Researcher: The target is a bacterial DUSAM domain-containing protein: MNEQHDWDKVREWEKRLDQDQVLAPDVTDLIRRVARDVAIPEEEAQRAVGTPIAATMLLREMSRRIREGSRRLMRAISEANRRKEAGDAAGARKILEEVLAAEIVPLYRQHVEAELSYLE

The starting nanobody, numbered sequentially along its chain, is: ELQLVESGGGLVQAGGSLTVSCAASGDISNIYAMGWSRQAPGKERELVAEIRSSGNTTYADTVKGRFTISRDNAKNTLYLQMNSLKPEDTAMYYCAAFVLTDDSAPYHWGQGTQVTVSG

The two are predicted to dock like this:
Amino acid sequence: MNEQHDWDKVREWEKRLDQDQVLAPDVTDLIRRVARDVAIPEEEAQRAVGTPIAATMLLREMSRRIREGSRRLMRAISEANRRKEAGDAAGARKILEEVLAAEIVPLYRQHVEAELSYLE
Amino acid sequence: ELQLVESGGGLVQAGGSLTVSCAASGDISNIYAMGWSRQAPGKERELVAEIRSSGNTTYADTVKGRFTISRDNAKNTLYLQMNSLKPEDTAMYYCAAFVLTDDSAPYHWGQGTQVTVSG
């Protein structure tokens, strides 16, 4: 049985946002879990789930980090691969190092670090 | 639409070997990494092994030296060779794909295949 991923649940809630909506406990638990995933401090997430407006804004921010991080990683891997194929391993490394210097989402950082380790 | 279908699970005695497979079909062009996770009853899913498009692999400490992940790009099929199986390896094994896109969550999961290690 497939279980919907927490990040997909956040995107679904973002699409259904109603600033007047009272948040159920399972939604506030989801927000707290995903906040950790995308490097939002626990204290900030706890404050945000206290009102529907703040929770809505946090859901939007979390969704933004997920989408922009995925796009940024995709572009960096594509460009690094192009540089490698052209014999420019140093350029490929620089591209990945620049992403790592700016990326805060742990999952995306882990993938960049893995790509860097393969380049040596 | 990306589809992941696992197969090859079954009942095996402790110390035995088993290979599970995952066939990927549909929207496969954006897959950055594929891997296996497992979930035993009452426990959280845990990553077992992952192979990235670069060829780089990652293994959980509990399976290092016993499990080998591999990928056949011509068949779009992921394999997990499991040797020296222990009762603790009993779990539902899920194929996962990490997809780089700006419109969805990065992980997609299959339906799972049951591996049961007796003895």
């Amino acid at each position: 049985m497939n279980e919907q991923h927490d990040w997909d649940k956040v995107r679904e809630w973002e699409k259904r946002l109603d600033q007047d909506q009272v948040l159920a406990p399972d939604v506030t638990d989801l927000i707290r879990r995903v906040a950790r995933d995308v490097a939002i401090p626990e204290e900030e997430a706890q404050r945000a789930v206290g009102t529907p407006i703040a929770a809505t804004m946090l859901l939007r921010e979390m969704s933004r980090r997920i989408r922009e991080g995925s796009r940024r990683l995709m572009r960096a891997i594509s460009e690094a691969n192009r540089r490698k194929e052209a014999g420019d391993a140093a350029g490929a490394r620089k591209i990945l190092e620049e992403v790592l210097a700016a990326e805060i989402v742990p999952l995306y950082r882990q993938h960049v670090e893995a790509e860097l380790s393969y380049l040596e | 639409e990306l589809q992941l279908v696992e197969s090859g699970g079954g009942l095996v005695q402790a110390g035995g070997s088993l290979t599970v497979s995952c066939a990927a079909s549909g929207d496969i062009s954006n897959i950055y990494a594929m891997g296996w996770s497992r979930q035993a009853p009452g426990k959280e899913r845990e990553l077992v092994a992952e192979i990235r498009s670069s060829g780089n692999t990652t293994y959980a400490d509990t399976v290092k030296g016993r499990f080998t992940i591999s990928r056949d790009n011509a068949k779009n099929t992921l394999y997990l060779q499991m040797n020296s199986l222990k009762p603790e390896d009993t779990a539902m094994y899920y194929c996962a794909a990490f997809v780089l896109t700006d419109d969805s969550a990065p992980y997609h999961w299959g339906q799972g295949t049951q591996v049961t290690v007796s003895g």

All structures and outcomes here are computed predictions, with no experimental confirmation.

The first round changes the binder's aspartate 102 to proline in CDR3, where it only grazes the target's Arg71. What is the consequence for engagement?

Modeller: Stronger engagement is predicted, so this becomes the working design. Pro102 rests against target Met74 and makes a backbone hydrogen bond to Arg71, which also gains a salt bridge with binder Asp103. Proline probably steadies the loop while offering methionine a nonpolar surface.

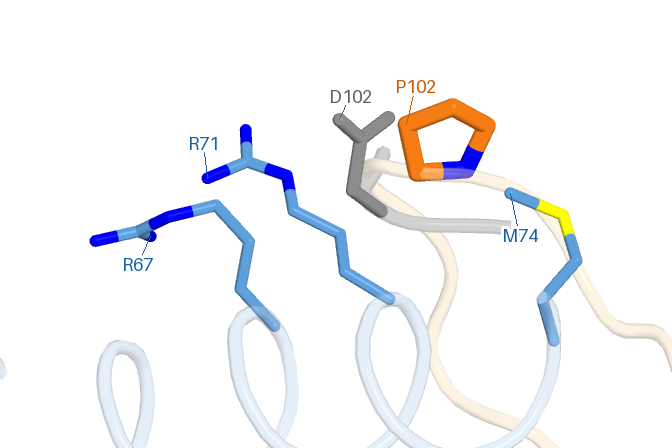
Aspartate 102 to proline, with the old side chain gray, the new one orange, and target Arg67, Arg71 and Met74 blue. In every panel, a dashed line is a polar contact in that particular model; the discussion ignores those that don't recur across predictions.

Researcher: In CDR1, Ala33 lightly touches target His111. Any binding penalty from alanine 33 to threonine?

Modeller: Yes, a predicted penalty, so alanine stays. The variant has no reliable pose, and crowding by the branched side chain is only a guess.

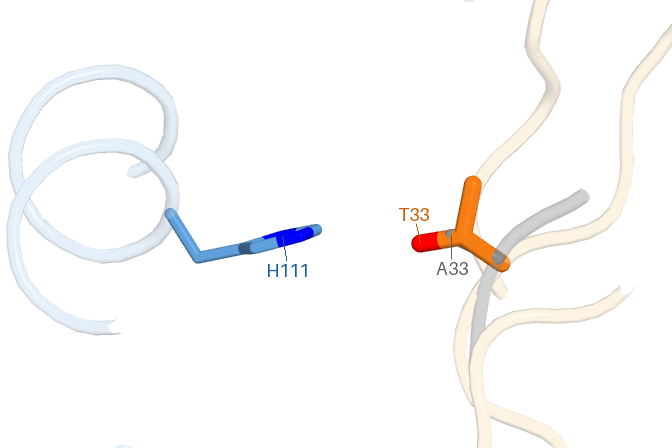
Alanine 33 to threonine, beside target His111.

Researcher: Phe98 in CDR3 sits against target Leu73, Leu107, Tyr108 and His111. Does binding drop with phenylalanine 98 to tryptophan?

Modeller: Yes, predicted binding drops, and Phe98 remains. The binder cannot be placed with confidence. The larger ring may fit this mostly hydrophobic patch poorly.

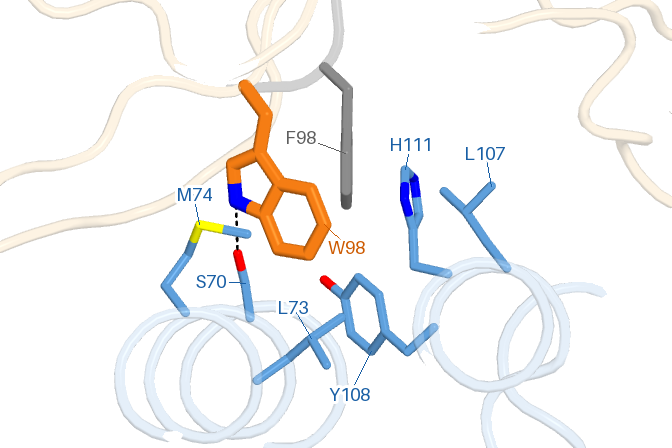
Phenylalanine 98 to tryptophan, among target Leu73, Leu107, Tyr108 and His111.

Researcher: The binder's Tyr107, in CDR3, contacts target Leu107 and hydrogen-bonds to His111. After tyrosine 107 to leucine, does it bind more or less avidly?

Modeller: Far less avidly, the prediction suggests, so tyrosine is kept. No dependable pose emerges, but leucine lacks both the ring and the hydroxyl, and either loss could matter.

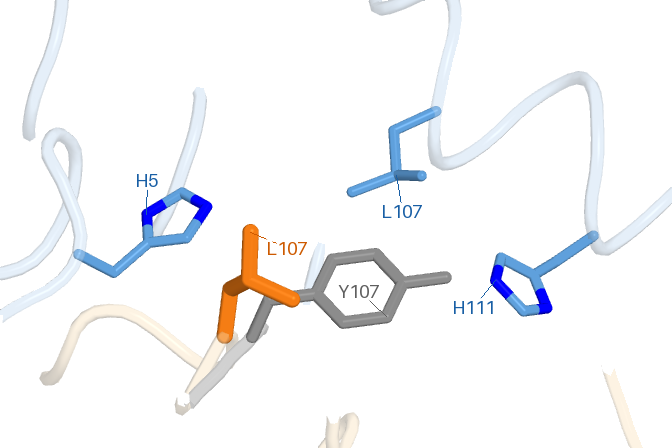
Tyrosine 107 to leucine, with the variant laid onto the earlier pose near target His5, Leu107 and His111.

Researcher: Asp103 in CDR3 has a salt bridge with target Arg71 and a backbone hydrogen bond to target Arg11. How does aspartate 103 to tyrosine compare with the working design?

Modeller: It is expected to bind more weakly and is set aside. Its placement is uncertain, though removing a negative charge beside two arginines is a plausible cost.

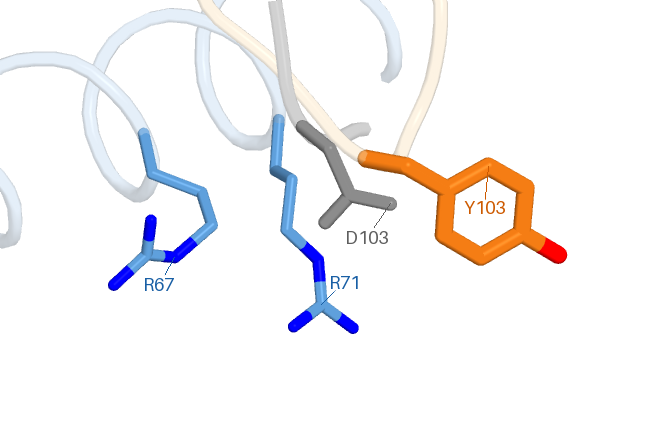
Aspartate 103 to tyrosine, with target Arg67 and Arg71.

Researcher: Ala105 in CDR3 just brushes target Trp7 and Ile66. True or false: alanine 105 to histidine leaves binding about equal?

Modeller: False; modelled binding is worse, and alanine stays. There is no trustworthy pose to inspect, but histidine may need more room than this spot offers.

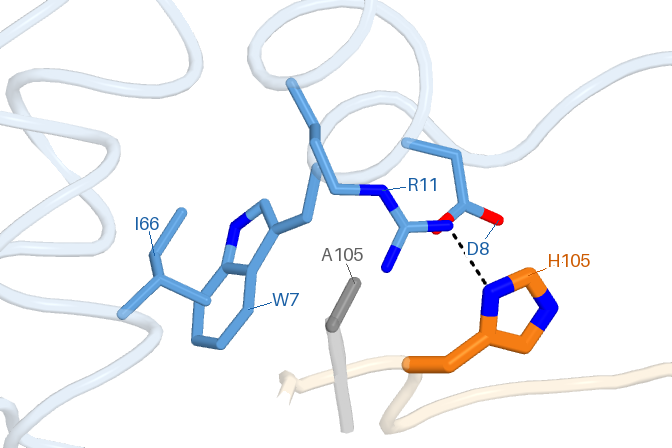
Alanine 105 to histidine, with target Trp7, Asp8, Arg11 and Ile66.

Researcher: Its neighbour Pro106 leans on target Trp7. What does proline 106 to serine do to engagement?

Modeller: It strengthens predicted engagement, and Ser106 joins Pro102 in the working design. Serine contacts target His5 instead, while binder Phe98 loses touch with target Leu73 and Tyr108. A freer backbone may let the loop settle better, though these contacts alone don't explain the gain.

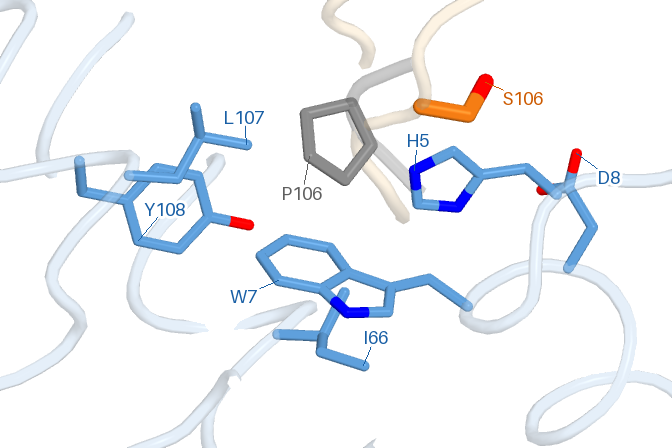
Proline 106 to serine, with target residues including His5, Trp7 and Tyr108.

Researcher: Ser104 in CDR3 lies against target Arg11, and its backbone hydrogen-bonds to target Ser70. Any penalty from serine 104 to proline?

Modeller: Yes, a large predicted one, so serine remains. The binder adopts a different pose, with Pro104 only skimming target Arg71. Proline restricts the backbone and has no amide hydrogen, which may disrupt the arrangement at Ser70.

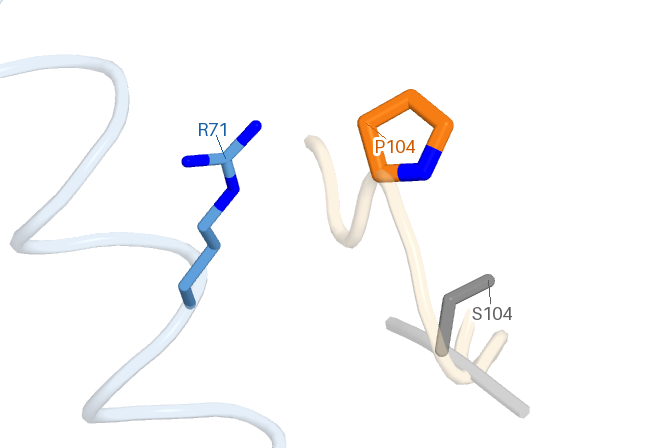
Serine 104 to proline, with the old binder laid onto the new pose near target Arg71.

Researcher: Ser54 in CDR2 makes marginal contact with target Asn81 and Glu115. Does binding fall with serine 54 to glycine?

Modeller: No, computed binding holds about steady, and the swap is not adopted. Glycine has no consistent target contact, and the serine side chain apparently contributes little.

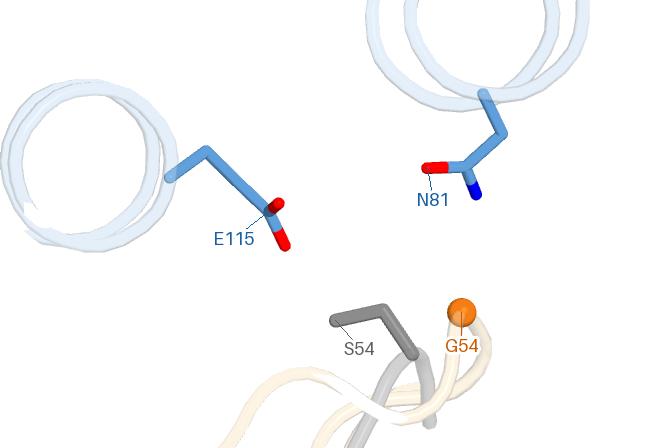
Serine 54 to glycine, with target Asn81 and Glu115.

Researcher: With Ser106 in place, binder Phe98 contacts target Leu107 and His111. Does phenylalanine 98 to tryptophan bind more or less avidly in this setting?

Modeller: Less avidly, by prediction, so phenylalanine stays. Tryptophan reaches the same two residues, so the contacts don't explain the decline. Its extra bulk may sit awkwardly.

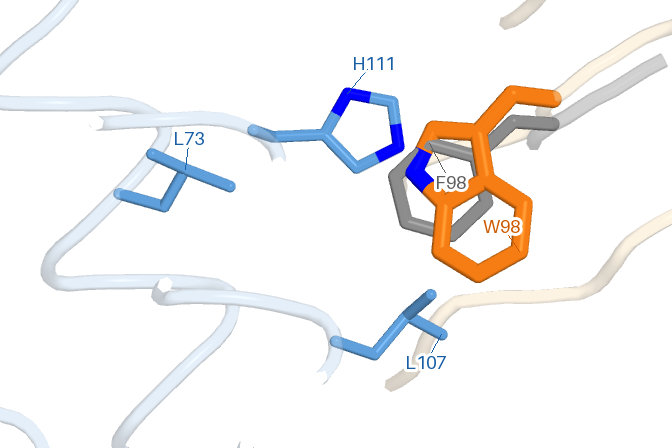
Phenylalanine 98 to tryptophan, with target Leu73, Leu107 and His111.

Researcher: Starting from those same contacts, how does phenylalanine 98 to tyrosine compare with the working design?

Modeller: It is predicted to bind far more weakly and is dropped. Tyr98 keeps only target His111. Binder Tyr107 loses both its packing against target Leu107 and its hydrogen bond to His111, although binder Asp103 gains contact with target Arg11. The added hydroxyl probably suits the nonpolar patch badly and disturbs Tyr107.

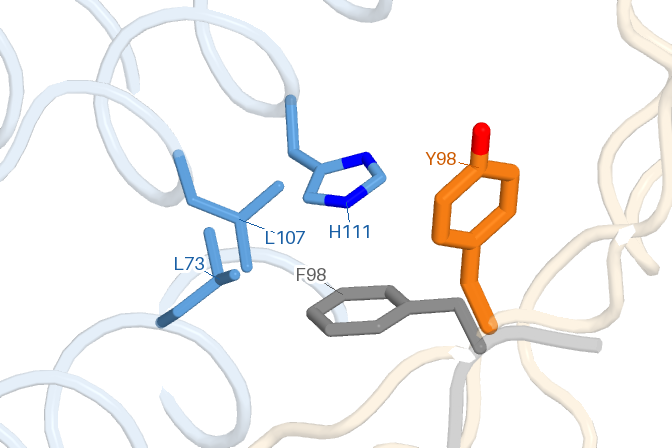
Phenylalanine 98 to tyrosine, with target Leu73, Leu107 and His111.

Researcher: Binder Ala105 now nestles against target Trp7 and Tyr108. True or false: alanine 105 to histidine binds about as well as this working design?

Modeller: False; predicted binding is much worse, so Ala105 is retained. No convincing pose appears. A methyl group tucked against two aromatic residues probably leaves little space for a ring.

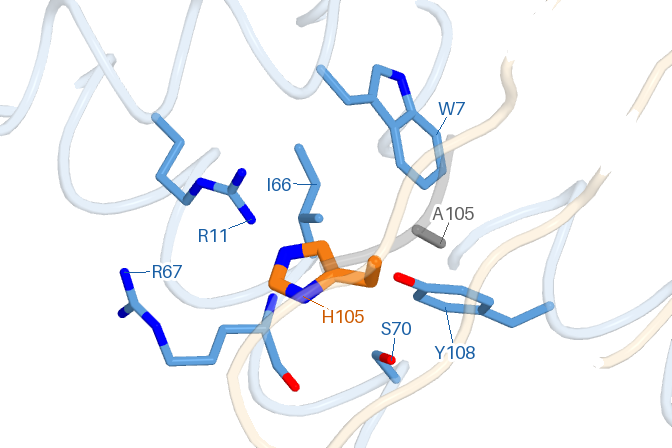
Alanine 105 to histidine, with target residues including Trp7, Ile66 and Tyr108.

Researcher: Binder Tyr107 touches target Leu107, hydrogen-bonds to His111 and now has a backbone hydrogen bond to target His5. What do you expect from tyrosine 107 to phenylalanine?

Modeller: Much weaker predicted engagement, so tyrosine stays. Phenylalanine still meets Leu107, but both hydrogen bonds disappear. Since only the hydroxyl is removed, its bond to His111 likely helps hold this stretch of the loop in position.

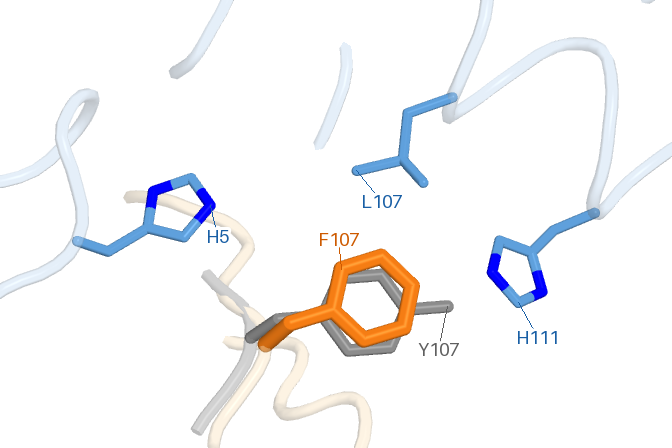
Tyrosine 107 to phenylalanine, with target His5, Leu107 and His111.

Researcher: Back at binder Phe98, against target Leu107 and His111, is there a penalty from phenylalanine 98 to methionine?

Modeller: None is predicted, and no bonus either, so the working design keeps Phe98. Methionine holds both contacts, suggesting that a well-fitting nonpolar side chain need not be aromatic here.

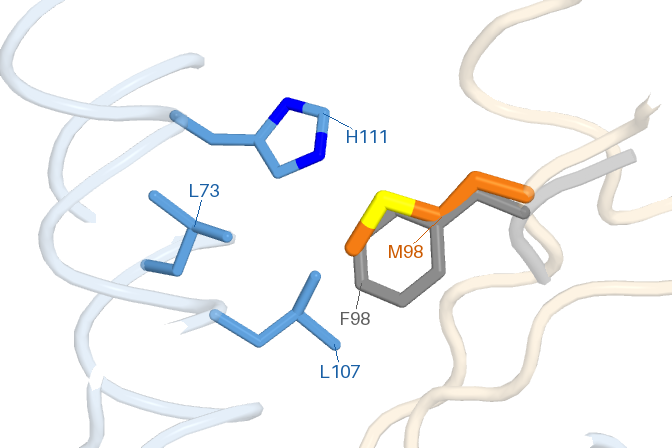
Phenylalanine 98 to methionine, with target Leu73, Leu107 and His111.

Researcher: Asn56 in CDR2 hydrogen-bonds to target Glu115 and rests on Tyr118. Does binding drop with asparagine 56 to methionine?

Modeller: Yes, modelled binding drops, and asparagine remains. Methionine contacts target Ala114 and Tyr118 but gives up the Glu115 bond. Target His111 gains a hydrogen bond with binder Arg52 and loses the one with Tyr107. The added packing seemingly fails to repay the lost bonds.

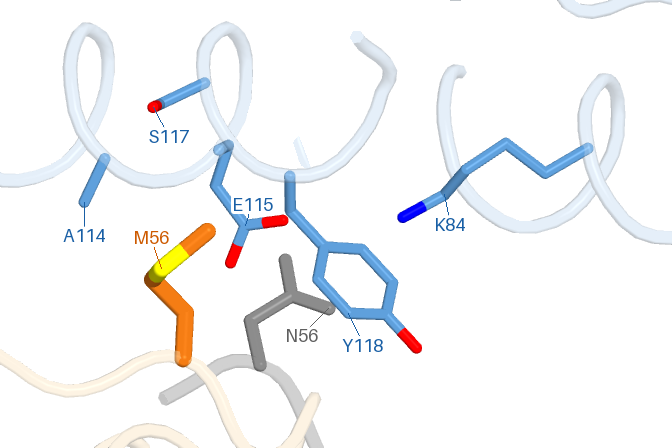
Asparagine 56 to methionine, with target residues including Ala114, Glu115 and Tyr118.

Researcher: Binder Ala105 still sits against target Trp7 and Tyr108. After alanine 105 to tryptophan, is binding more or less avid?

Modeller: Far less avid in the prediction, so alanine is kept. The pose is unresolved, as with histidine, which fits the idea of too little room.

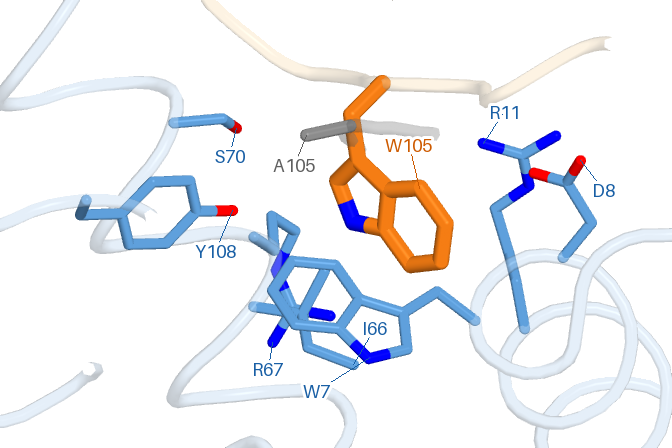
Alanine 105 to tryptophan, with target residues including Trp7, Ile66 and Tyr108.

Researcher: Tyr32 in CDR1 lies against target Ile77 and His111 and hydrogen-bonds to Glu115. How does tyrosine 32 to threonine compare?

Modeller: It is expected to bind more weakly than the working design, so Tyr32 stays. Threonine scarcely reaches His111. Binder Pro102 gains a backbone hydrogen bond to target Ser70, but binder Ala105 loses target Trp7, and Tyr107 loses its His111 bond. The shorter side chain probably cannot span the gap, letting the interface shift.

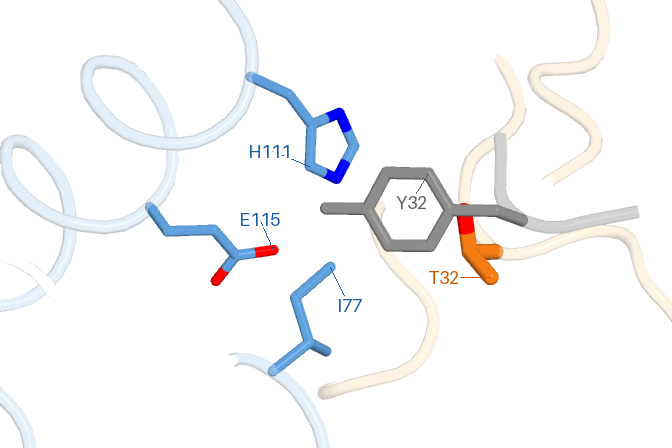
Tyrosine 32 to threonine, with target Ile77, His111 and Glu115.

Researcher: Ser53 in CDR2 has no persistent target contact. True or false: serine 53 to valine leaves binding about equal?

Modeller: False; predicted binding improves, and Val53 enters the working design. Valine only grazes target Asn81. Elsewhere, binder Arg52 gains a hydrogen bond to target His111, Phe98 regains target Leu73, and Ser106 meets target Gln4. Binder Tyr32 loses target His111 and Glu115, and Ala105 loses target Trp7. The benefit looks indirect, perhaps because branched valine reshapes CDR2.

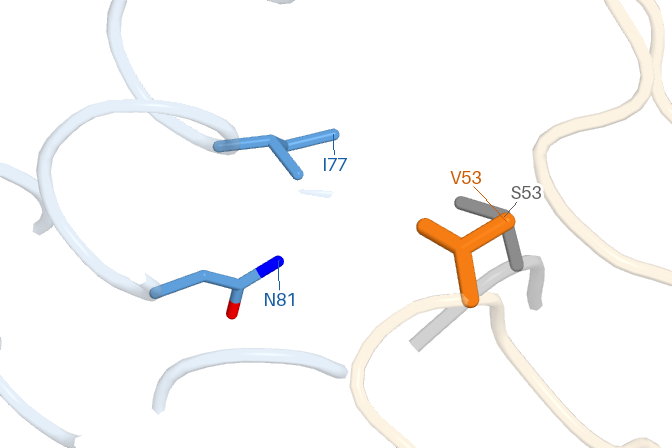
Serine 53 to valine, with target Ile77 and Asn81.

Researcher: Which design is best overall?

Modeller: The one combining aspartate 102 to proline, proline 106 to serine and serine 53 to valine: ELQLVESGGGLVQAGGSLTVSCAASGDISNIYAMGWSRQAPGKERELVAEIRVSGNTTYADTVKGRFTISRDNAKNTLYLQMNSLKPEDTAMYYCAAFVLTPDSASYHWGQGTQVTVSG

Its predicted binding is far better than the starting design's, with moderate confidence in the interface.

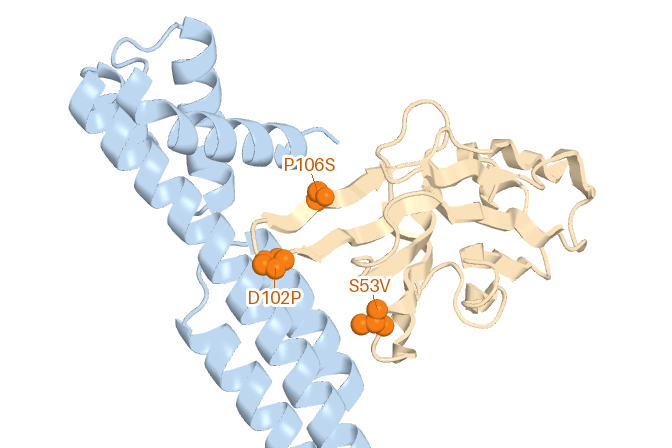
The whole final complex, with the target pale blue, the binder pale orange and the changed side chains as orange spheres.

Researcher: What does this target want from a binder?

Modeller: The predictions favor a CDR3 that covers the target's helices with well-fitted nonpolar groups. Binder Phe98 meets target Leu73, Leu107 and His111, with methionine a comparable option where tried, while binder Leu100 and Pro102 cover target Met74.

Polar contacts surround that core. Binder position 107 does best with tyrosine, whose hydroxyl can reach target His111. Binder Asp103 pairs with target Arg11 and Arg71, and the backbones of binder Thr101 and Ser104 bond to target Ser70. Outside CDR3, the binder's Tyr32 reaches target Ile77, Arg52 engages target His111 and Glu115, and Asn56 rests on target Tyr118. Val53 and Ser106 may help mainly through loop shape.

The predictions disfavor bulky rings at binder position 105, tyrosine or tryptophan at 98, losing the hydroxyl at 107, tyrosine in place of the charge at 103, threonine at 32 or 33, and methionine at 56. Proline depends on its position: it is favored at 102, strongly disfavored at 104 and outdone by serine at 106.